The target is a putative acetyltransferase from Ruegeria meonggei, possibly a single domain of it: MMFLFGTKDRWHRVFAYDWSETSGIVCHKQTCLAMQGQKVAGVLVSHTLEEFDAHFVQTRRRQGETEGPAFRKHLDIAFDLMTQLFPHGLDGSYFVFDLAVSADARHQGIRRNLIDAAIAKAKAAGCVRVCLDVAADNDAVQFYKRIGMQVAVETRVPQLANQHGVGTHLHMVLPL

The starting design is a minibinder of 67 residues: RKIYKFYIVPYLDDKNNEEKRKKAEKLRKEFSKKFQKIKKENPDLTPEELYLIFRKMQKELMKKLLS

Predicted structure:
């Protein structure tokens, strides 16, 4: 689920601020960091659905322009497969694209704090639900259920499963 | 934009699984046929335009699946 190739490099450049003087949740644009002193303990990347579509199109175009034609063709195929695995959210949805907590910072409420930040951002944007997509066998599914998220649909793309080991995914929603 | 075989089903309960699966399969086939027709009839659309059309159709599919 965490495919942030271009985003990861851009991530380090955009957020190369001095975090040594902050603790808790610090946000800039679509990204929030959970900080423990100078250590990044977790990350949240989230958007309205409209923002996501615009950023996705822009990112795909930029990556295609900086790489050769063969890589661009590979990237187009991968994006087509992934977009068929992930359904569209209903109108009024706020989408959690990435939510991750470092292994050595788990069980400290960081995941809950990041999801609470996503809920606050969703309300500030006028959304009426938070949604995300997660592998059905991911441990996080039980966490999302405990905070009140419900599975709306499940999806699979046999080619992704056979060729890349990407199995069934759940589109989970939380009414606000 | 290429349509691969995919499956999308509303959250299943034990006793209605087959009917919901059949409905979802019908809707998926209609989705694929409609998108291929749009692509065939509009060869000048850019990949970005096709993506946005595909996303709008996915939203309609989601509404039908959850109705």
């Amino acid at each position: 689920m965490m495919f942030l190739f271009g985003t990861k490099d851009r991530w380090h450049r955009v957020f190369a601020y001095d975090w040594s003087e902050t603790s808790g949740i610090v946000c800039h644009k679509q990204t929030c960091l959970a900080m423990q002193g100078q250590k990044v303990a977790g990350v949240l990347v989230s958007h309205t659905l409209e923002e996501f579509d615009a950023h996705f199109v822009q990112t795909r175009r930029r990556q295609g322009e900086t790489e050769g034609p063969a890589f661009r063709k590979h990237l187009d195929i991968a994006f087509d497969l992934m977009t068929q695995l992930f359904p569209h959210g209903l109108d009024g949805s706020y989408f959690v694209f990435d939510l991750a907590v470092s292994a050595d910072a788990r069980h400290q409420g960081i995941r809950r704090n990041l999801i609470d930040a996503a809920i606050a951002k969703a309300k500030a944007a006028g959304c009426v639900r938070v949604c995300l997509d997660v592998a059905a066998d991911n441990d996080a599914v039980q966490f999302y259920k405990r905070i009140g998220m419900q599975v709306a649909v499940e999806t699979r793309v046999p080619q992704l499963a056979n060729q890349h080991g990407v199995g069934t995914h759940l589109h989970m929603v939380l009414p606000l | 934009r290429k349509i691969y075989k995919f499956y999308i089903v509303p959250y299943l309960d034990d006793k209605n699984n087959e009917e919901k699966r059949k409905k979802a399969e019908k809707l998926r086939k209609e989705f694929s046929k409609k998108f291929q027709k749009i692509k065939k009839e509009n060869p000048d659309l850019t990949p970005e335009e096709l993506y946005l059309i595909f996303r709008k159709m996915q939203k309609e599919l989601m509404k039908k699946l959850l109705s």

The site on the target has a helical part, with D53, F56, V57 and R61 on one stretch and D80, L81, T83 and Q84 on another. It continues through a loop from F86 to D91 and onto a strand from V151 to R156. The binder meets the helices with its N-terminal loop and second helix, lays that helix across the target's loop, and pairs its first strand with the target's strand.

All structures and changes in binding here are computed predictions, with nothing measured at the bench. Each mutant is made from, and compared with, the best design so far, which we call the template.

## Positions 6 and 48

Is F6Y/E48Y a gain or a loss for predicted binding? Seemingly a loss, so the starting design remains the template.

In the binder's N-terminal loop, Y6 rests on target Q84 as F6 does. On the second helix, E48 lies against target V57 and forms a salt bridge with target R61. Y48 reaches target R60 with hydrogen bonds but has no charge to pair with R61. Binder R1 also lets go of target D80 and T83, and these lost polar contacts may outweigh the new ones.

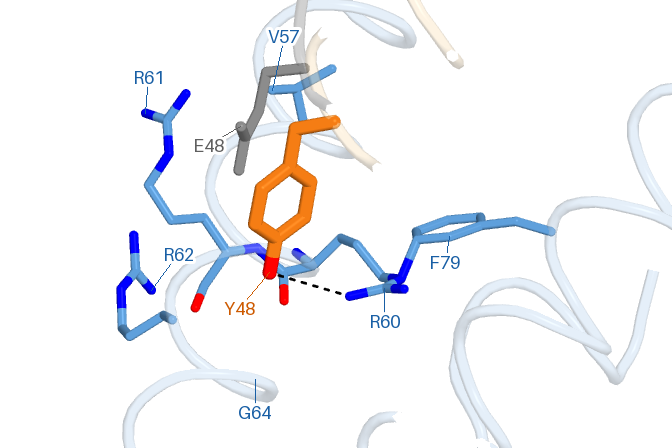
E48Y beside target V57, R60 and R61, with the old side chain in gray, the new one in orange and target residues in blue. Each close-up shows one of several predicted models, with close polar atoms joined by dashes; the text follows the consensus of the predictions, so the two can differ.

## Positions 7 and 63

Is predicted binding lower or higher after Y7S/K63F? Neither; it is essentially the same, and the template stands.

Binder Y7 lies over target R156 and P158. Serine gives up that packing but keeps the backbone hydrogen bonding to R156, which needs no particular side chain. F63 trades the salt bridge between binder K63 and target D91 for a glancing touch on target L90. Both lost contacts appear dispensable here, unless the mutations offset each other.

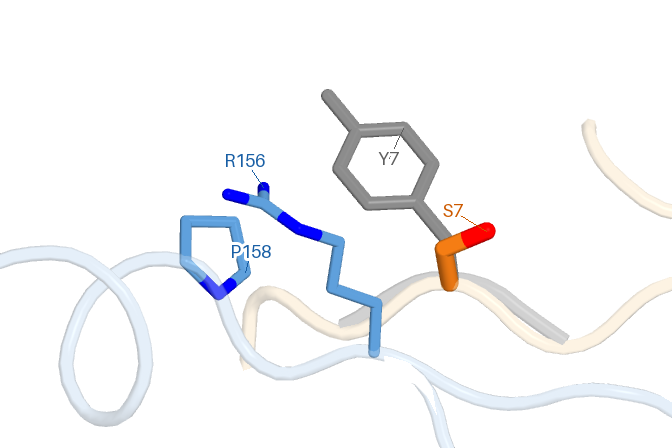
Y7S next to target R156 and P158.

## Positions 5 and 59

What does K5L/K59S do to binding? It is predicted to leave it about unchanged, and neither mutation is kept.

Binder position 5 only skims the target, as lysine or leucine. K59, on the second helix, lies against target H88 and pairs with target D91, whereas the shorter S59 hydrogen bonds to the backbone of target G89. That bond may partly make up for the missing salt bridge.

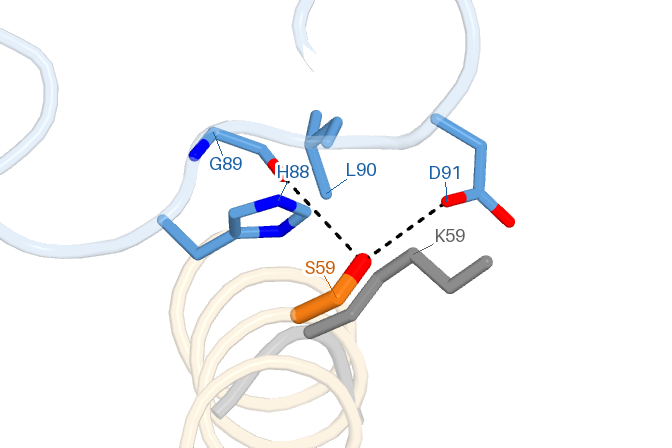
K59S at the target loop from H88 to D91.

## Positions 3 and 8

Should I3L/I8V bind worse than the template? Yes, it is predicted to, so we set it aside.

Binder L3 sits more closely on target Q84 than I3 does. In the strand, V8 still meets target V153 and T155, though with one carbon fewer than isoleucine. Nearby, binder K2 loses its backbone hydrogen bonds to target D80 and Q84. A shifted loop or thinner strand packing could be responsible.

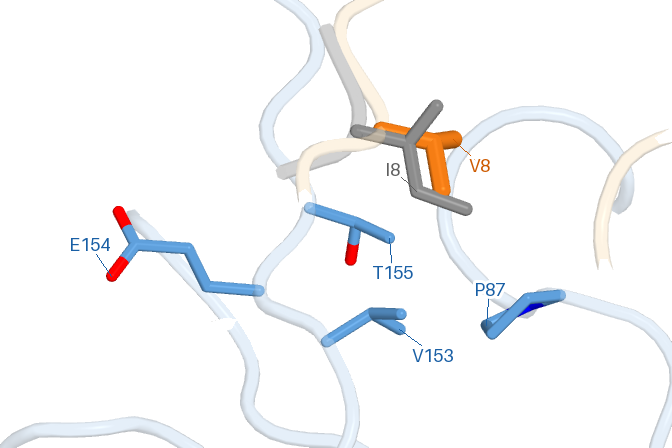
I8V facing target V153 and T155.

## Positions 4 and 51

Would you call Y4K/Y51L a gain or a loss? The prediction is a loss, and the template stays.

Binder Y4 spreads across target D80, L81, Q84 and Q159, while K4 finds no lasting contact. Binder Y51 covers target F56 and V57 and hydrogen bonds to target D53. Leucine keeps the hydrophobic contacts and reaches target R60, but has no hydroxyl to offer D53. Losing either tyrosine could explain the decline.

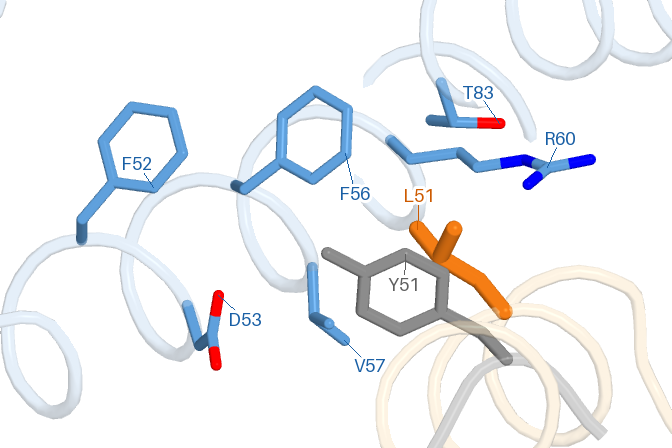
Y51L among target D53, F56, V57 and R60.

## Positions 5 and 63

Does K5P/K63I move predicted binding down or up? Up, and this mutant becomes the template.

Binder P5 grazes target V157 and P158 just as K5 does. I63 gives up the salt bridge to target D91 and only brushes target L90. The contacts do not explain the gain. Proline restricts the backbone and might hold the loop in a useful shape, but that is an inference.

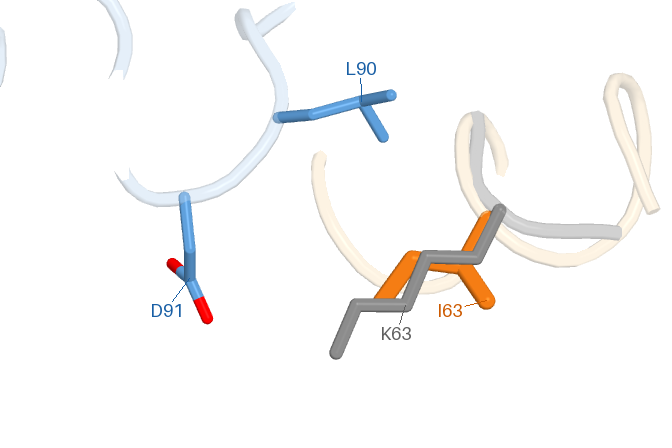
K63I near target L90 and D91.

## Positions 8 and 10

What happens to binding with I8F/P10G? It is predicted to fall sharply, so we keep the template.

Both mutations lie in the binder's strand. I8 fits against target V153 and T155, but the larger F8 hardly engages them. G10, like P10, makes little contact with target A152 and V153, yet leaves the backbone much freer. An ill-fitting ring, a looser strand or both may be the cause.

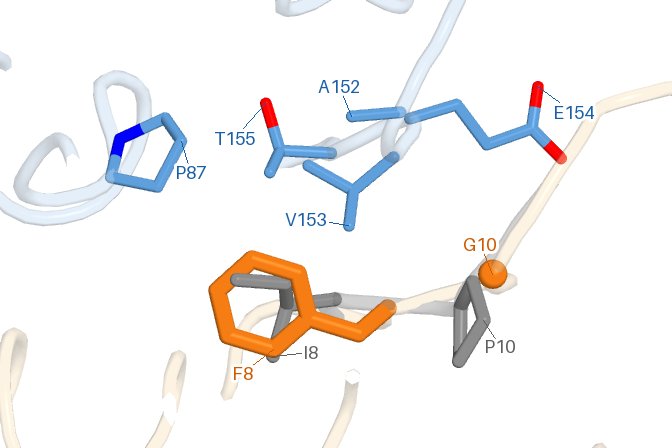
I8F/P10G along the target strand from A152 to T155.

## Positions 3 and 51

Do we expect I3S/Y51I to bind worse than the template? Yes, far worse, and it is dropped.

The mutant cannot be placed reliably on the target, so we have no new contacts to read. In the template, binder I3 scarcely meets target Q84, while Y51 bonds to target D53 and covers F56 and V57. Isoleucine, like the earlier leucine, lacks the ring and hydroxyl. That makes position 51 a suspect, without clearing position 3.

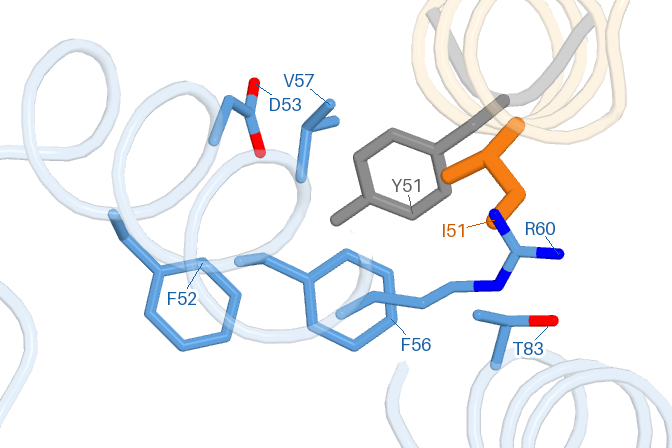
Y51I with target D53, F56 and V57 nearby.

## Positions 12 and 63

Is L12P/I63K a gain or a loss, in your view? The prediction is a gain, giving us a new template.

In the loop after the binder's strand, L12 has no stable contact, and P12 just reaches target E154. The restored K63 only brushes target L90, without regaining its salt bridge. Binder M62 packs more fully against target L90 and H171. The design now differs from the start only by K5P/L12P, which suggests that stiffer loops help.

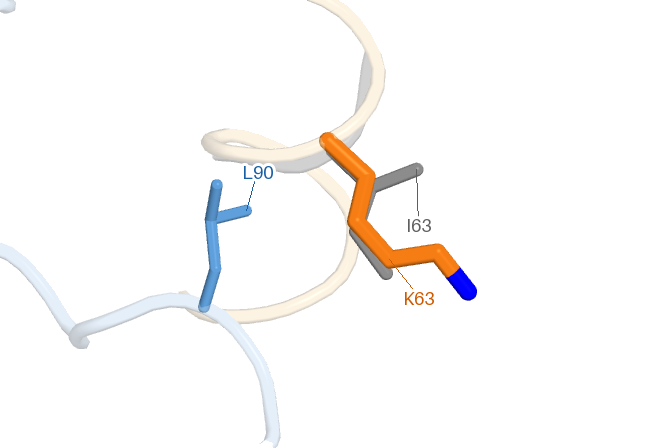
I63K beside target L90.

## Positions 11 and 66

Is predicted binding lower or higher with Y11D/L66Q? Much lower, so the template is unchanged.

Binder Y11 lies on target V151 and L170, and its backbone pairs with target A152. D11 holds none of these contacts. Near the binder's C-terminus, L66 meets target L90, A152 and V153, while Q66 keeps only L90. Both mutations bring polar groups to a hydrophobic patch, the likely reason for the drop.

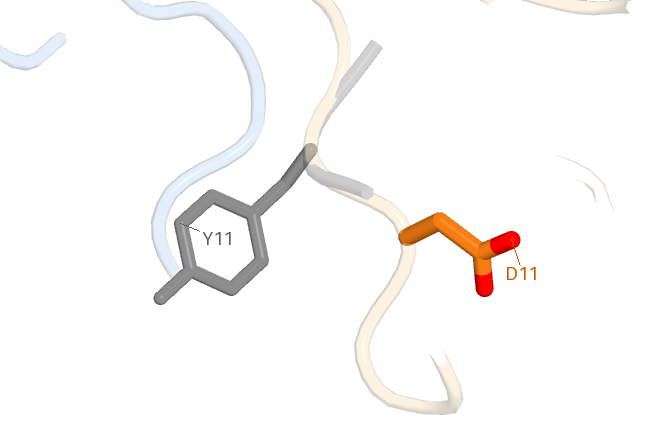
Y11D with the old binder laid onto the new pose, where no target residue is close enough to be drawn.

## Positions 6 and 58

What does F6H/Q58T do to binding? It is predicted to impair it severely, and neither mutation goes forward.

No trustworthy arrangement of the complex emerges. In the template, binder F6 lightly touches target Q84 and R156 to P158, and binder Q58 hydrogen bonds to the backbone of target T83. Threonine may be too short for that bond and is less suited to a helix, though histidine at position 6 could also contribute.

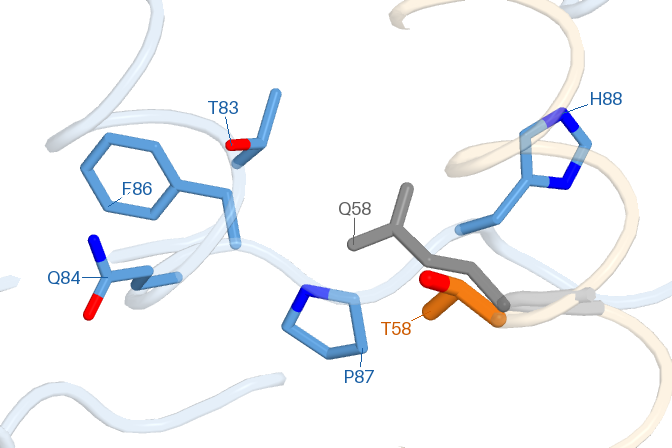
Q58T near target T83, Q84 and F86 to H88.

## Positions 1 and 62

Should R1M/M62L bind worse than the template? No, it is predicted to bind better, and it takes over as the template.

Binder R1 forms a salt bridge with target D80 and a hydrogen bond with target T83; M1 simply packs against both. Binder K2 regains a backbone hydrogen bond to target Q84. L62 keeps target L90 and V153, leaves P87 and H171, and picks up G89. Leucine may suit this largely nonpolar spot with less flexibility than methionine, but the credit belongs to the pair.

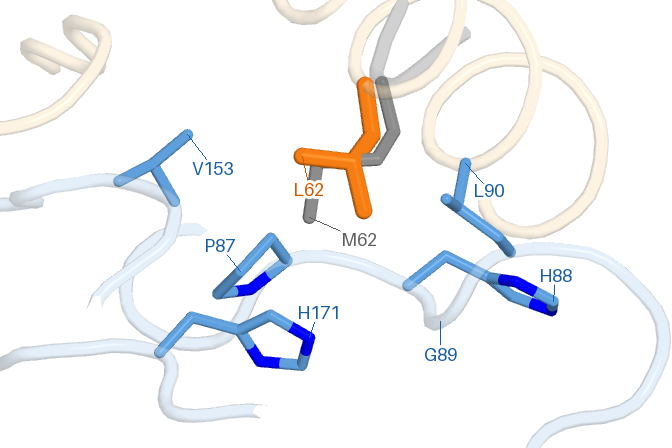
M62L among target P87, G89, L90, V153 and H171.

## Positions 12 and 59

Does P12Y/K59E count as a gain or a loss? A predicted loss, so P12 and K59 stay.

Binder Y12 makes no lasting contact and removes the proline's restraint. E59 hydrogen bonds to the backbone of target D91 but puts a negative charge beside that aspartate, where K59 makes a salt bridge. Since the earlier mutant with neutral S59 holds level, repulsion may matter more than the missing bridge.

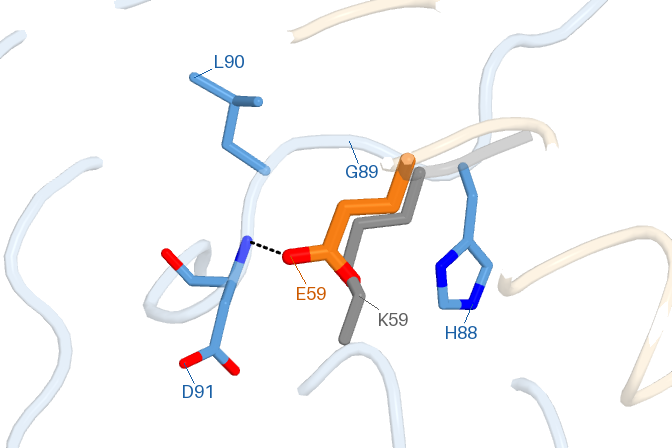
K59E beside target H88, L90 and D91.

## Positions 4 and 54

Is binding predicted to be lower or higher after Y4K/F54W? Lower, and the template holds.

This time binder K4 keeps target L81 and the backbone bond to target Q84, but loses the tyrosine's packing on D80, Q84 and Q159. The bulkier W54 only skims target T83 and Q84, where F54 sits snugly. Binder R55 also loses its salt bridge to target D53. Both new side chains seem to fit less well.

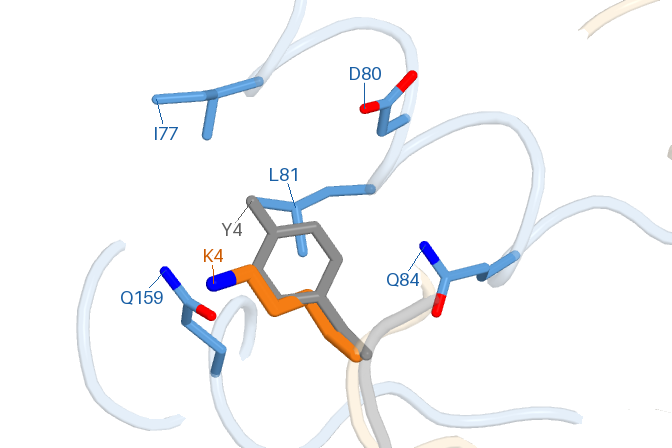
Y4K facing target D80, L81, Q84 and Q159.

## Positions 1 and 4

How does M1R/Y4Q affect binding? It is predicted to weaken it, so the mutant is set aside.

Arginine returns to binder position 1 without recovering its contacts to target D80 and T83. Binder Q4 touches target L81 and Q159 but loses D80 and Q84, and K2 loses its backbone bonds to those same residues. The tyrosine ring plausibly anchors this whole loop, although Y4 is never changed alone.

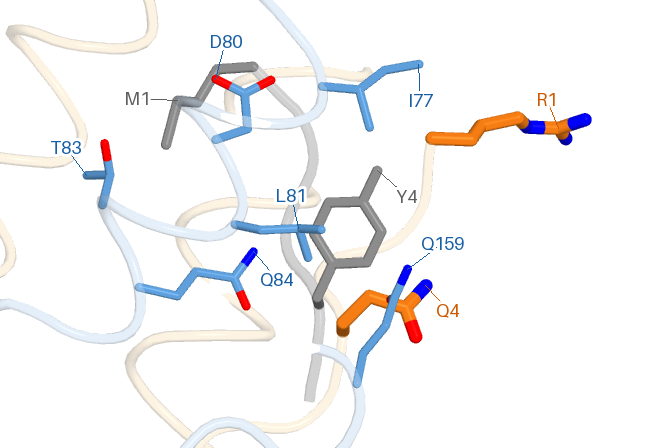
M1R/Y4Q around target D80, L81, T83, Q84 and Q159.

## Positions 1 and 5

Would M1Y/P5E be expected to bind worse than the template? Yes, and we retain M1 and P5.

Binder Y1 looks well connected, lying on target D80 and Q84 and hydrogen bonding to T83. However, binder Y4 stops packing on target Q84, and F54 on target T83. E5 grazes target V157 and P158 as proline does. The new ring may displace its neighbors, or the loop may miss its proline.

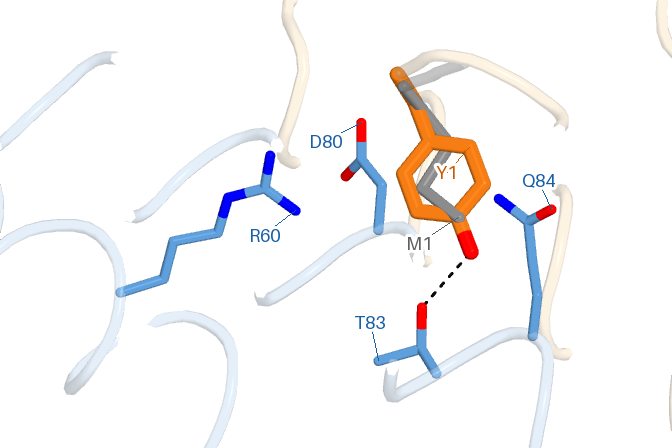
M1Y near target D80, T83 and Q84.

## Positions 55 and 62

Is R55Y/L62M a gain or a loss for binding? A large predicted loss, leaving the template in place.

Binder Y55 keeps target H88 and adds F52, F56 and T83, but gives up the salt bridge from R55 to target D53. Binder Y51 loses D53 too. M62 meets target P87 and V153 rather than G89 and L90. Because earlier templates accommodate methionine there, leaving D53 without these partners is the likelier main cost.

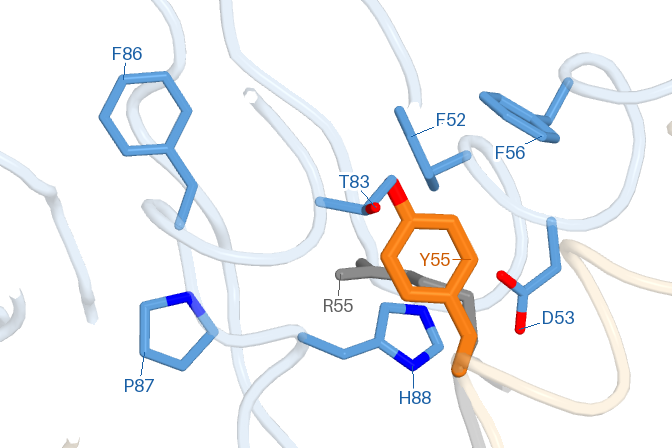
R55Y among target F52, D53, F56, T83 and H88.

## Positions 7 and 59

Is predicted binding lower or higher after Y7Q/K59V? Lower, so neither mutation is kept.

Binder Q7 preserves the backbone pairing with target R156 but loses the ring's packing on R156 and P158. V59 touches target H88 and loses D91. Earlier mutants with serine at either position hold level, so these lost contacts are an incomplete explanation. The losses may add up, or valine may sit poorly in the helix.

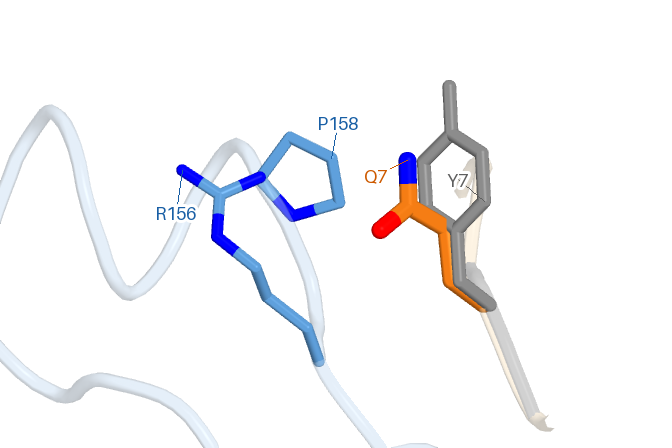
Y7Q next to target R156 and P158.

## What the target wants

The best design carries R1M/K5P/L12P/M62L and is predicted to bind far better than the start: MKIYPFYIVPYPDDKNNEEKRKKAEKLRKEFSKKFQKIKKENPDLTPEELYLIFRKMQKELLKKLLS

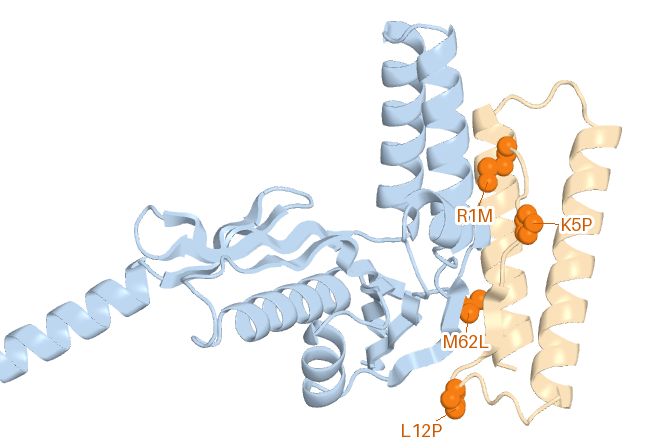
The final complex, with the target in pale blue, the binder in pale orange and side chains that differ from the start as orange spheres.

Because the mutations come in pairs, preferences at single positions remain inferences. Against the target's helices, the predictions favor binder Y4 across D80, L81 and Q84, and binder F54 on T83 and Q84. They favor Y51 over target F56 and V57, with both Y51 and R55 engaging target D53, and a long polar side chain such as Q58 to reach the backbone of target T83 and F86.

Along the target's strand, they favor backbone pairing through binder positions 7, 9 and 11, backed by hydrophobic side chains: I8 on target V153 and T155, Y11 on target V151 and L170, and L62 and L66 around target L90, A152 and V153. Prolines at binder positions 5 and 12 and methionine at position 1 accompany predicted gains, while the salt bridge from position 63 appears optional.

The predictions argue against replacing the binder's tyrosines at 4, 11 and 51, putting larger rings at 8 or 54, making position 66 polar, placing an acid next to target D91, or trading the charge pair with target D53 for extra packing.